# Tuning an antibody against human CKS2

The target is human cyclin-dependent kinases regulatory subunit 2 (CKS2), and the binder is an antibody Fv. All structures and binding outcomes here are computed rather than measured.

Target sequence: MAHKQIYYSDKYFDEHYEYRHVMLPRELSKQVPKTHLMSEEEWRRLGVQQSLGWVHYMIHEPEPHILLFRRPLPKDQQK

Starting design: VH: QVQLVQSGAEVKKPGASVKVSCKAFGYTSLLYFMHWVRQAPGQGLEWVGWIILIEGVKNYAQKFQGRVTMTRDTSISTAYMELSRLRSDDTAVYYCARSSVFRGALDIWGQGTMVTVSS VL: DIQMTQSPSSVSASVGDRVTIACRASESVGKSLNWYQQRPGKAPQLLIYAASNLASGVPSRFSGSGSGTDFTLTINSLQPEDFATYYCQQSSGIRMTFGGGTKLEIK

Structure prediction before any mutation:
Amino acid sequence: MAHKQIYYSDKYFDEHYEYRHVMLPRELSKQVPKTHLMSEEEWRRLGVQQSLGWVHYMIHEPEPHILLFRRPLPKDQQK
Amino acid sequence: QVQLVQSGAEVKKPGASVKVSCKAFGYTSLLYFMHWVRQAPGQGLEWVGWIILIEGVKNYAQKFQGRVTMTRDTSISTAYMELSRLRSDDTAVYYCARSSVFRGALDIWGQGTMVTVSS
Amino acid sequence: DIQMTQSPSSVSASVGDRVTIACRASESVGKSLNWYQQRPGKAPQLLIYAASNLASGVPSRFSGSGSGTDFTLTINSLQPEDFATYYCQQSSGIRMTFGGGTKLEIK
Repeated sequence: MAHKQIYYSDKYFDEHYEYRHVMLPRELSKQVPKTHLMSEEEWRRLGVQQSLGWVHYMIHEPEPHILLFRRPLPKDQQK
Repeated sequence: QVQLVQSGAEVKKPGASVKVSCKAFGYTSLLYFMHWVRQAPGQGLEWVGWIILIEGVKNYAQKFQGRVTMTRDTSISTAYMELSRLRSDDTAVYYCARSSVFRGALDIWGQGTMVTVSS
Repeated sequence: DIQMTQSPSSVSASVGDRVTIACRASESVGKSLNWYQQRPGKAPQLLIYAASNLASGVPSRFSGSGSGTDFTLTINSLQPEDFATYYCQQSSGIRMTFGGGTKLEIK
């Protein structure tokens, strides 16, 4: 089995955001910047494929190969 | 080598509240769901809800909506479940259990906390 | 919520027997179905994740199969330590649900 796939978590939600996280294979994770949060162009260049509006919002130091994304919920879905 | 350690047994009267803690050892990540699952004496497993440690997002079983509050303290890797307006049928062992954000399987379980509600 | 139905609720068997336990979901859960073993007086332990994958340290006599709504746990050549209660659990929905459990007793 190839261990070179990007894995996408299911989504989960709070009152204002939806969240999704992405696990990179080892070779791609080496290309993740350690000094800044990636722009949409940057993470799409790594091969991450997801709809518009996702923001790389945090670096989780223990597991930097897991990218943390969130985006605002539409106003009619907010509590 | 990851271990979940829960607070000790509780005895409560109907109408009171109980707060159970679950501390994670040997694991530095906050990127996991902590679930709470209860088991009344001689009964099966009942999912109560989860909280994700990193964001504090919560999801409760409908049955417990309005009576349960899940919180966490990331500085000590601890999750809490508080159940209010206790009834005798809330008597159960309450387990915490962990899942990753990529799998829904509960791969590590705490030892359980017996909560007894008696009049 | 997705309801999980286990059958049988109990089964008596002898050491060395083959046992099959069924779990049915009220709607498709894909492969997001997990199995747990609970020995008397102990916390549950993960046996099978994603329908068919053995958890770390689980003996190969355990196997899981199925997808969608119908799932089975099979224990080949029962050992004395296998007498326990078994639960299925779906992790497809927003809210997790467990089956009612299957108690495996020594004959």

Antibody residues are marked HC (heavy chain) or LC (light chain) and numbered sequentially along each chain. Unmarked residues belong to the target.

The starting design sits on the target through its heavy chain. In CDR-H1, HC S29 hydrogen-bonds to H60 and E63, while HC L31 rests on the strand residues H21, I66 and L68. HC F33 joins HC W50, HC I52 and HC V57 of CDR-H2 around the loop residue Y12. Nearby, HC I54 lies against M58 and H60, and HC E55 hydrogen-bonds to Y12, H21 and Y57. From CDR-H3, HC F102 reaches Y7, Y8, S9, H21, V22, M23 and I66.

Each mutant is built from and compared with the working design, the best one so far.

1. HC L31→N + HC I54→V + LC I94→Q is strongly disfavored by the calculation. HC N31 hydrogen-bonds to H21 but gives up L68, the shorter HC V54 loses M58, and CDR-H1 drops its hydrogen bonds to H60. LC Q94 picks up F13. The heavy-chain losses may outweigh the gains, though no single mutation can be blamed.

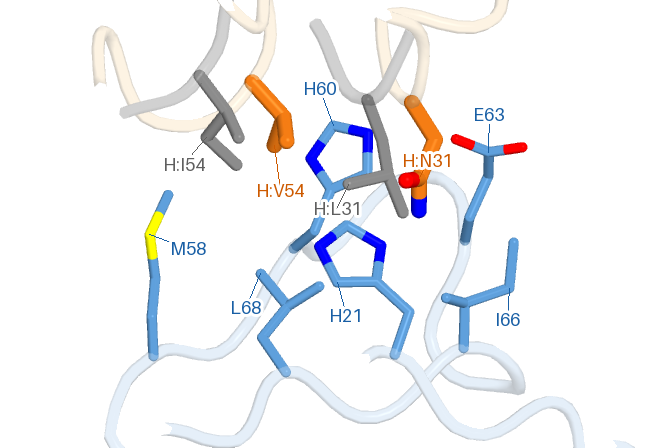
HC L31→N and HC I54→V near H21, M58, H60 and L68, with old side chains gray, new ones orange and target residues blue. Throughout, dashed lines are the polar contacts of just the one model drawn; the text follows the consensus of the predictions, so the two can differ.

2. The calculation strongly disfavors HC S29→R + HC F33→M + HC V57→M. The antibody can no longer be placed reliably, so its new contacts are unknown. Arginine may be too bulky where serine bonds to H60 and E63, and the packing around Y12 is altered at the same time.

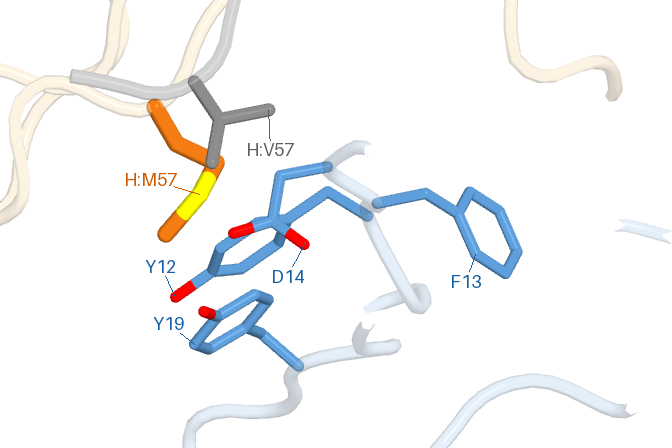
HC V57→M beside Y12, F13, D14 and Y19.

3. Alone, LC I94→Q is slightly favored and enters the working design. Isoleucine at this CDR-L3 position has no lasting contact with the target, whereas glutamine lies against F13 and hydrogen-bonds to the K11 backbone. Its amide probably helps by pairing with a main-chain group that a hydrocarbon cannot satisfy.

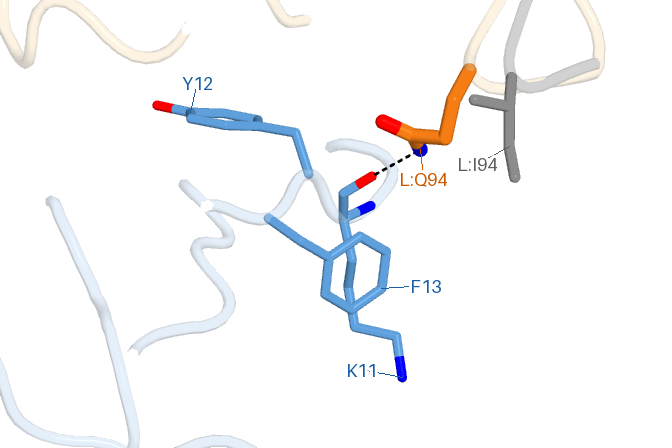
LC I94→Q with K11, Y12 and F13.

4. HC I52→V + HC I54→V + HC E55→D + LC S92→Y comes out heavily disfavored. HC V52 still touches Y12, and HC V54 trades M58 for L68. HC D55 keeps the hydrogen bonds to Y12 and Y57 but loses the one to H21, while LC Y92 finds no regular partner. Shortening several CDR-H2 side chains together may loosen the fit.

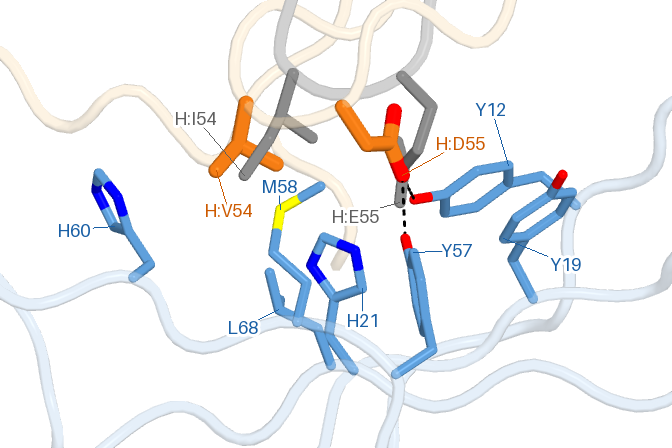
HC E55→D and HC I54→V among Y12, H21, Y57, M58, H60 and L68.

5. The mutant HC L31→N + HC I52→V + LC S32→K is disfavored. LC K32 gives a previously unengaged CDR-L1 position a salt bridge to D10, and HC V52 stays on Y12. HC N31 exchanges packing against H21 and H60 for a hydrogen bond to H21. Meanwhile HC E55 stops packing against Y12 and Y19, and HC I54 moves from M58 to L68, which may cost more than the salt bridge returns.

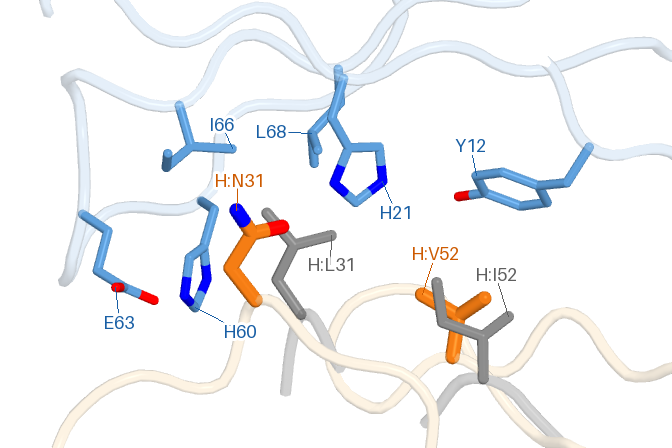
HC L31→N and HC I52→V near Y12, H21, H60 and I66.

6. HC S29→H + HC E55→L + HC V57→W is sharply disfavored by the calculation, and no dependable complex emerges. Leucine cannot make glutamate's hydrogen bonds to Y12, H21 and Y57, and tryptophan may crowd the space valine occupies beside Y12, D14 and Y19.

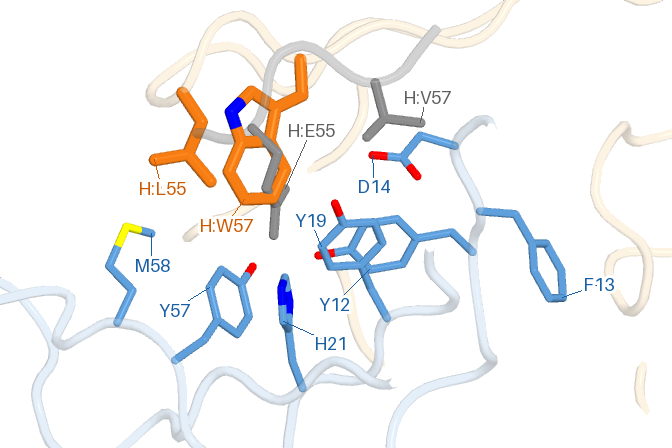
HC V57→W and HC E55→L with Y12, D14, Y19, H21 and Y57.

7. The calculation heavily disfavors HC F33→Y + HC I54→S + HC V57→L + HC F102→E. The antibody's placement becomes uncertain. A likely contributor is HC E102, which brings a charge where phenylalanine lies against nonpolar V22, M23 and I66, but the other mutations also change contact residues.

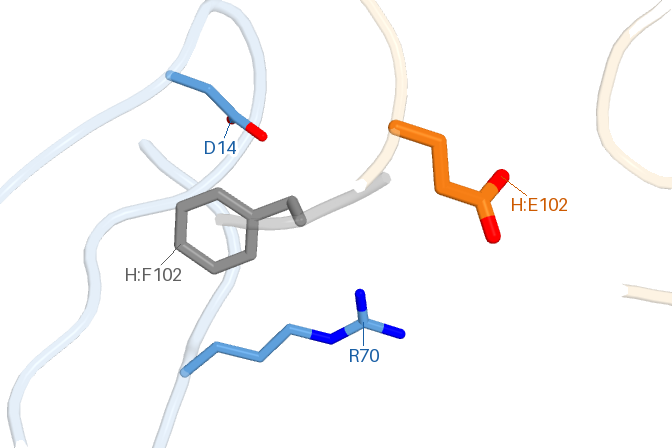
HC F102→E near D14 and R70, with the old binder overlaid on the new pose.

8. HC W50→L is disfavored. Tryptophan leans on Y12, while leucine makes no lasting contact. HC L31 also loses H21, and HC F102 loses Y7. The broad indole ring seems to supply a reach that leucine lacks, despite both being hydrophobic.

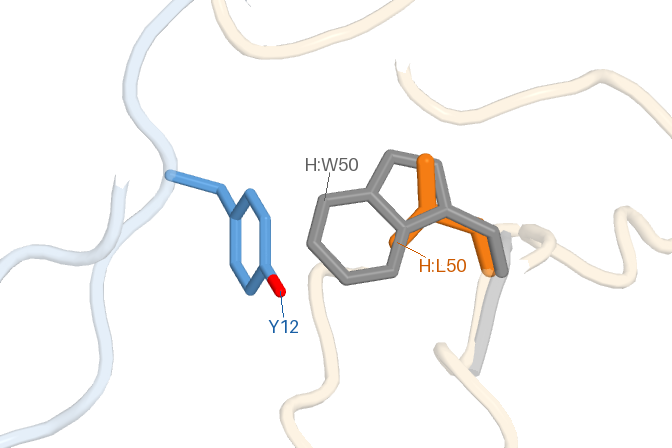
HC W50→L beside Y12.

9. HC F102→R is disfavored by a wide margin. Of the whole patch that phenylalanine covers, arginine retains only Y7. The antibody shifts, and HC W50 comes off Y12. Together with the glutamate in mutant 7, this suggests that the site suits a nonpolar ring better than a charge of either sign.

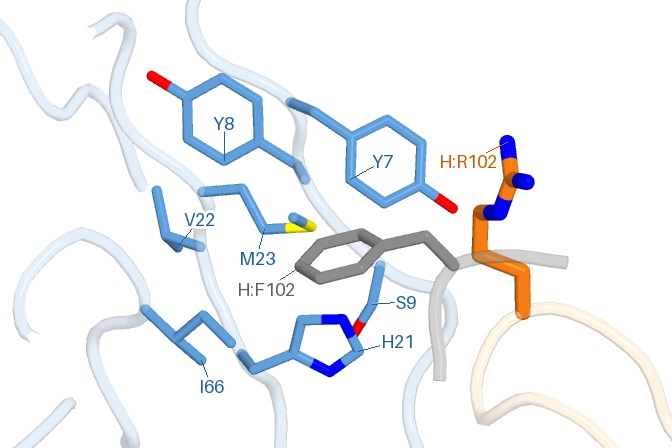
HC F102→R with Y7, Y8, S9, H21, V22, M23 and I66.

10. The calculation favors HC L31→N + HC I54→V + HC E55→N + LC S32→K, and all four mutations carry forward. HC N31 hydrogen-bonds to H21 and E63, HC V54 swaps M58 for L68, and LC K32 forms the salt bridge to D10. HC N55 lets go of H21 but keeps the bonds to Y12 and Y57. This sequence differs from the strongly disfavored mutant 1 only by HC N55 and LC K32. Removing a negative charge and adding a positive one may suit a surface bearing D10, D14 and E63.

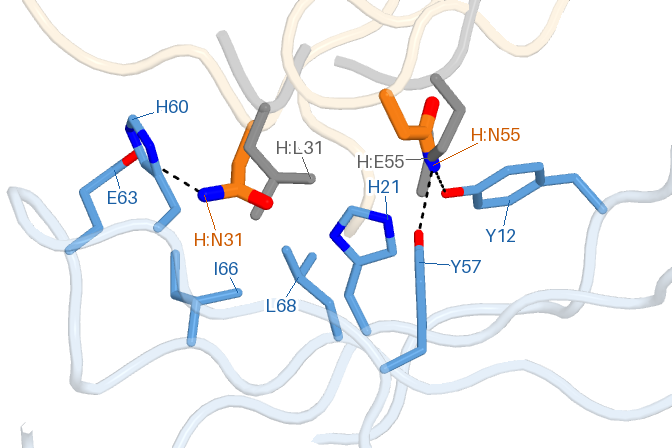
HC E55→N and HC L31→N among Y12, H21, Y57 and E63.

11. The reversion HC N31→L is slightly disfavored. Leucine touches H60, E63, I66 and L68 but cannot make asparagine's hydrogen bonds to H21 and E63. In this background, polar bonding appears to be worth a little more than the extra packing.

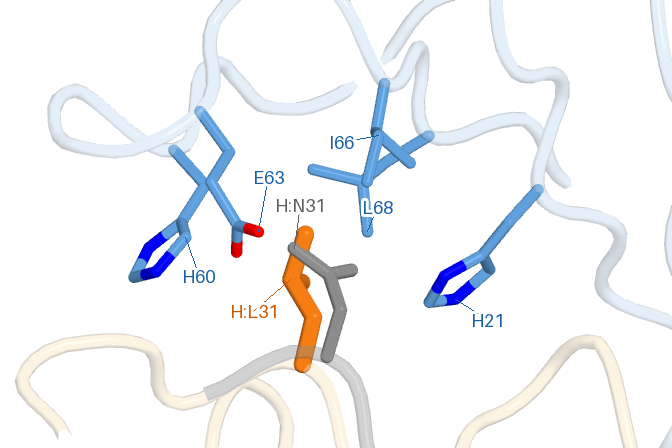
HC N31→L near H21, H60, E63, I66 and L68.

12. HC N31→H + HC F33→M + HC I52→V is slightly favored and becomes the working design. HC H31 keeps the hydrogen bond to H21 and lays its ring against H21, E63, I66 and L68. Asparagine's bond to E63 goes, but HC Y27 forms one. HC M33 and HC V52 both remain on Y12. The small gain cannot be assigned to any one mutation.

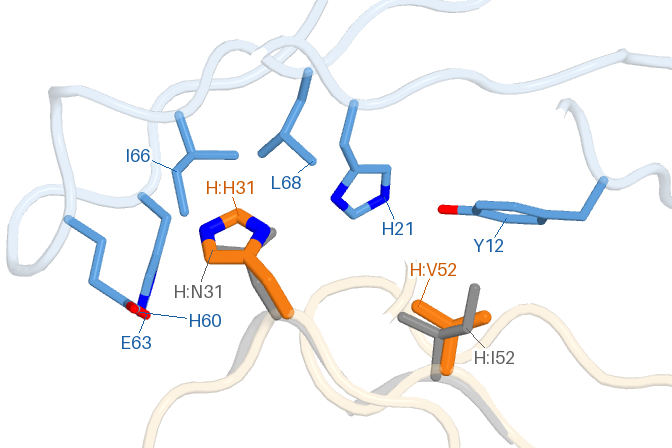
HC N31→H and HC I52→V with Y12, H21, E63, I66 and L68.

13. The calculation is essentially indifferent to HC M33→K + HC L53→M + LC Q94→N, so the working design stays. HC K33 still meets Y12, plausibly through its hydrocarbon stem, and HC M53 is as unengaged as the leucine it replaces. The shorter LC N94 holds F13 but loses K11 and Y12. A new bond from HC N59 to the F13 backbone may help compensate.

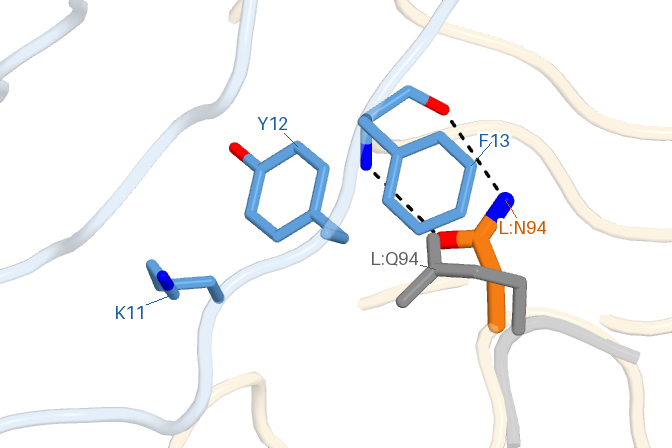
LC Q94→N beside K11, Y12 and F13.

14. HC H31→M + HC V54→G + HC N55→Y is strongly disfavored, leaving no trustworthy arrangement to inspect. Methionine forfeits histidine's bond to H21, and glycine removes the side chain resting on H60 and L68. Tyrosine may be too large for asparagine's place by Y12 and Y57.

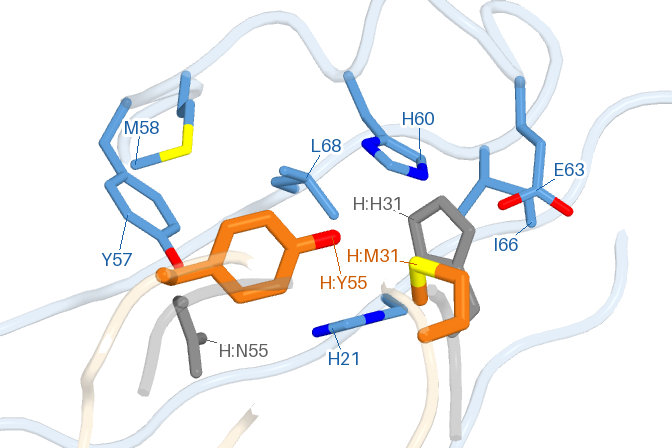
HC H31→M and HC N55→Y near H21, Y57, M58, E63 and I66.

15. HC H31→N is neither favored nor disfavored, and histidine is kept. Asparagine regains its hydrogen bond to E63 as HC Y27 loses its own, and its packing shrinks to I66. The two side chains look like comparable solutions, so histidine alone is unlikely to explain the gain in mutant 12.

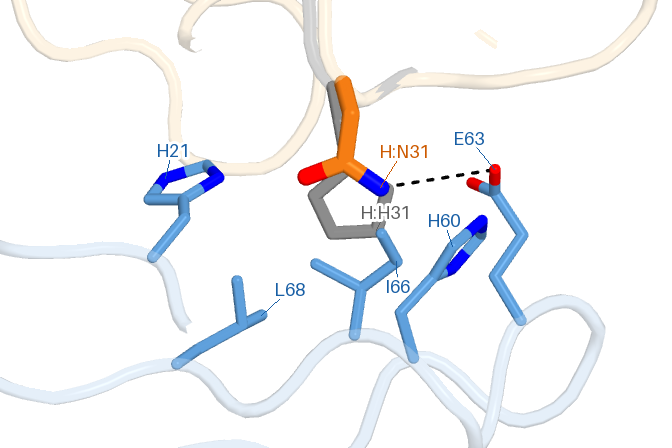
HC H31→N with H21, H60, E63, I66 and L68.

16. HC M33→K + HC S99→N + HC R103→K + HC A105→G comes out about level in the calculation and is not adopted. Lysine again preserves the contact with Y12, and the mutated CDR-H3 positions have no regular target partner before or after. Elsewhere, hydrogen bonds to F13 and Y7 appear while others to E63 and K11 vanish, perhaps cancelling out.

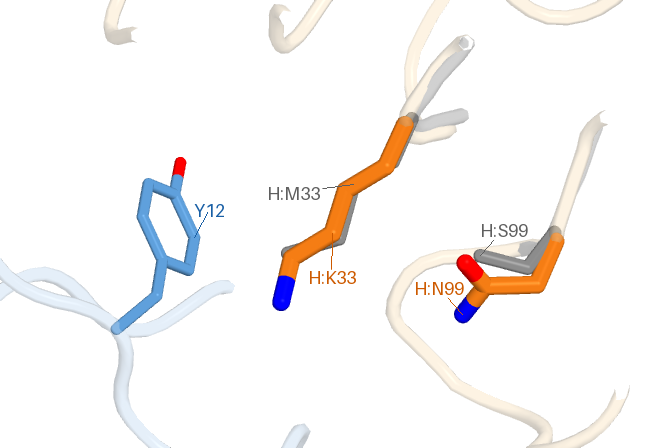
HC M33→K and HC S99→N shown with Y12.

The best design overall is mutant 12, which the calculation strongly favors over the start and whose interface is predicted with confidence. It carries HC L31→H + HC F33→M + HC I52→V + HC I54→V + HC E55→N + LC S32→K + LC I94→Q.

Final design: VH: QVQLVQSGAEVKKPGASVKVSCKAFGYTSLHYMMHWVRQAPGQGLEWVGWIVLVNGVKNYAQKFQGRVTMTRDTSISTAYMELSRLRSDDTAVYYCARSSVFRGALDIWGQGTMVTVSS VL: DIQMTQSPSSVSASVGDRVTIACRASESVGKKLNWYQQRPGKAPQLLIYAASNLASGVPSRFSGSGSGTDFTLTINSLQPEDFATYYCQQSSGQRMTFGGGTKLEIK

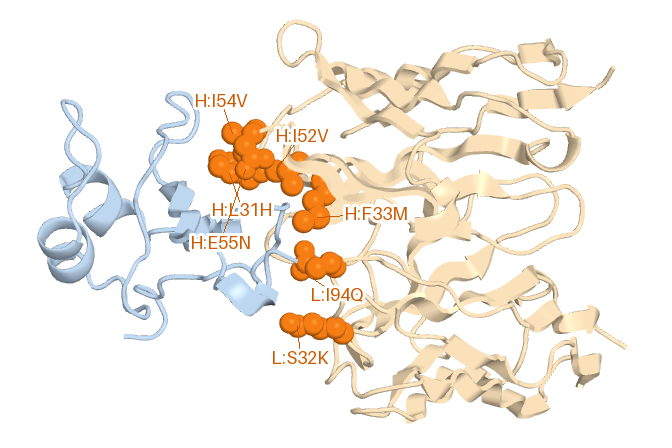
The whole final complex, with the target pale blue, the binder pale orange and side chains that differ from the start as orange spheres.

On this target, the predictions favor aromatic anchors: HC F102 on the patch around H21, V22, M23 and I66, and HC W50 against Y12. The other packing around Y12 is more forgiving, with methionine or lysine accepted at HC 33 and valines at HC 52 and HC 57 in the final design. HC V54 covers H60 and L68.

Around that core, they favor well-placed polar groups. These are histidine or asparagine at HC 31 for H21, a small serine at HC 29 for E63, and an amide at LC 94 for the backbone of the K11–F13 loop. A neutral HC N55 bonding to Y12 and Y57 is favored in combination with LC K32 facing D10.

The predictions argue against charge at HC 102 and against shrinking HC 50 to leucine. They also disfavor combinations that put bulky residues at HC 29, HC 55 or HC 57, or strip HC 54 down to serine or glycine, although those mutations appear only in groups and their individual costs remain uncertain.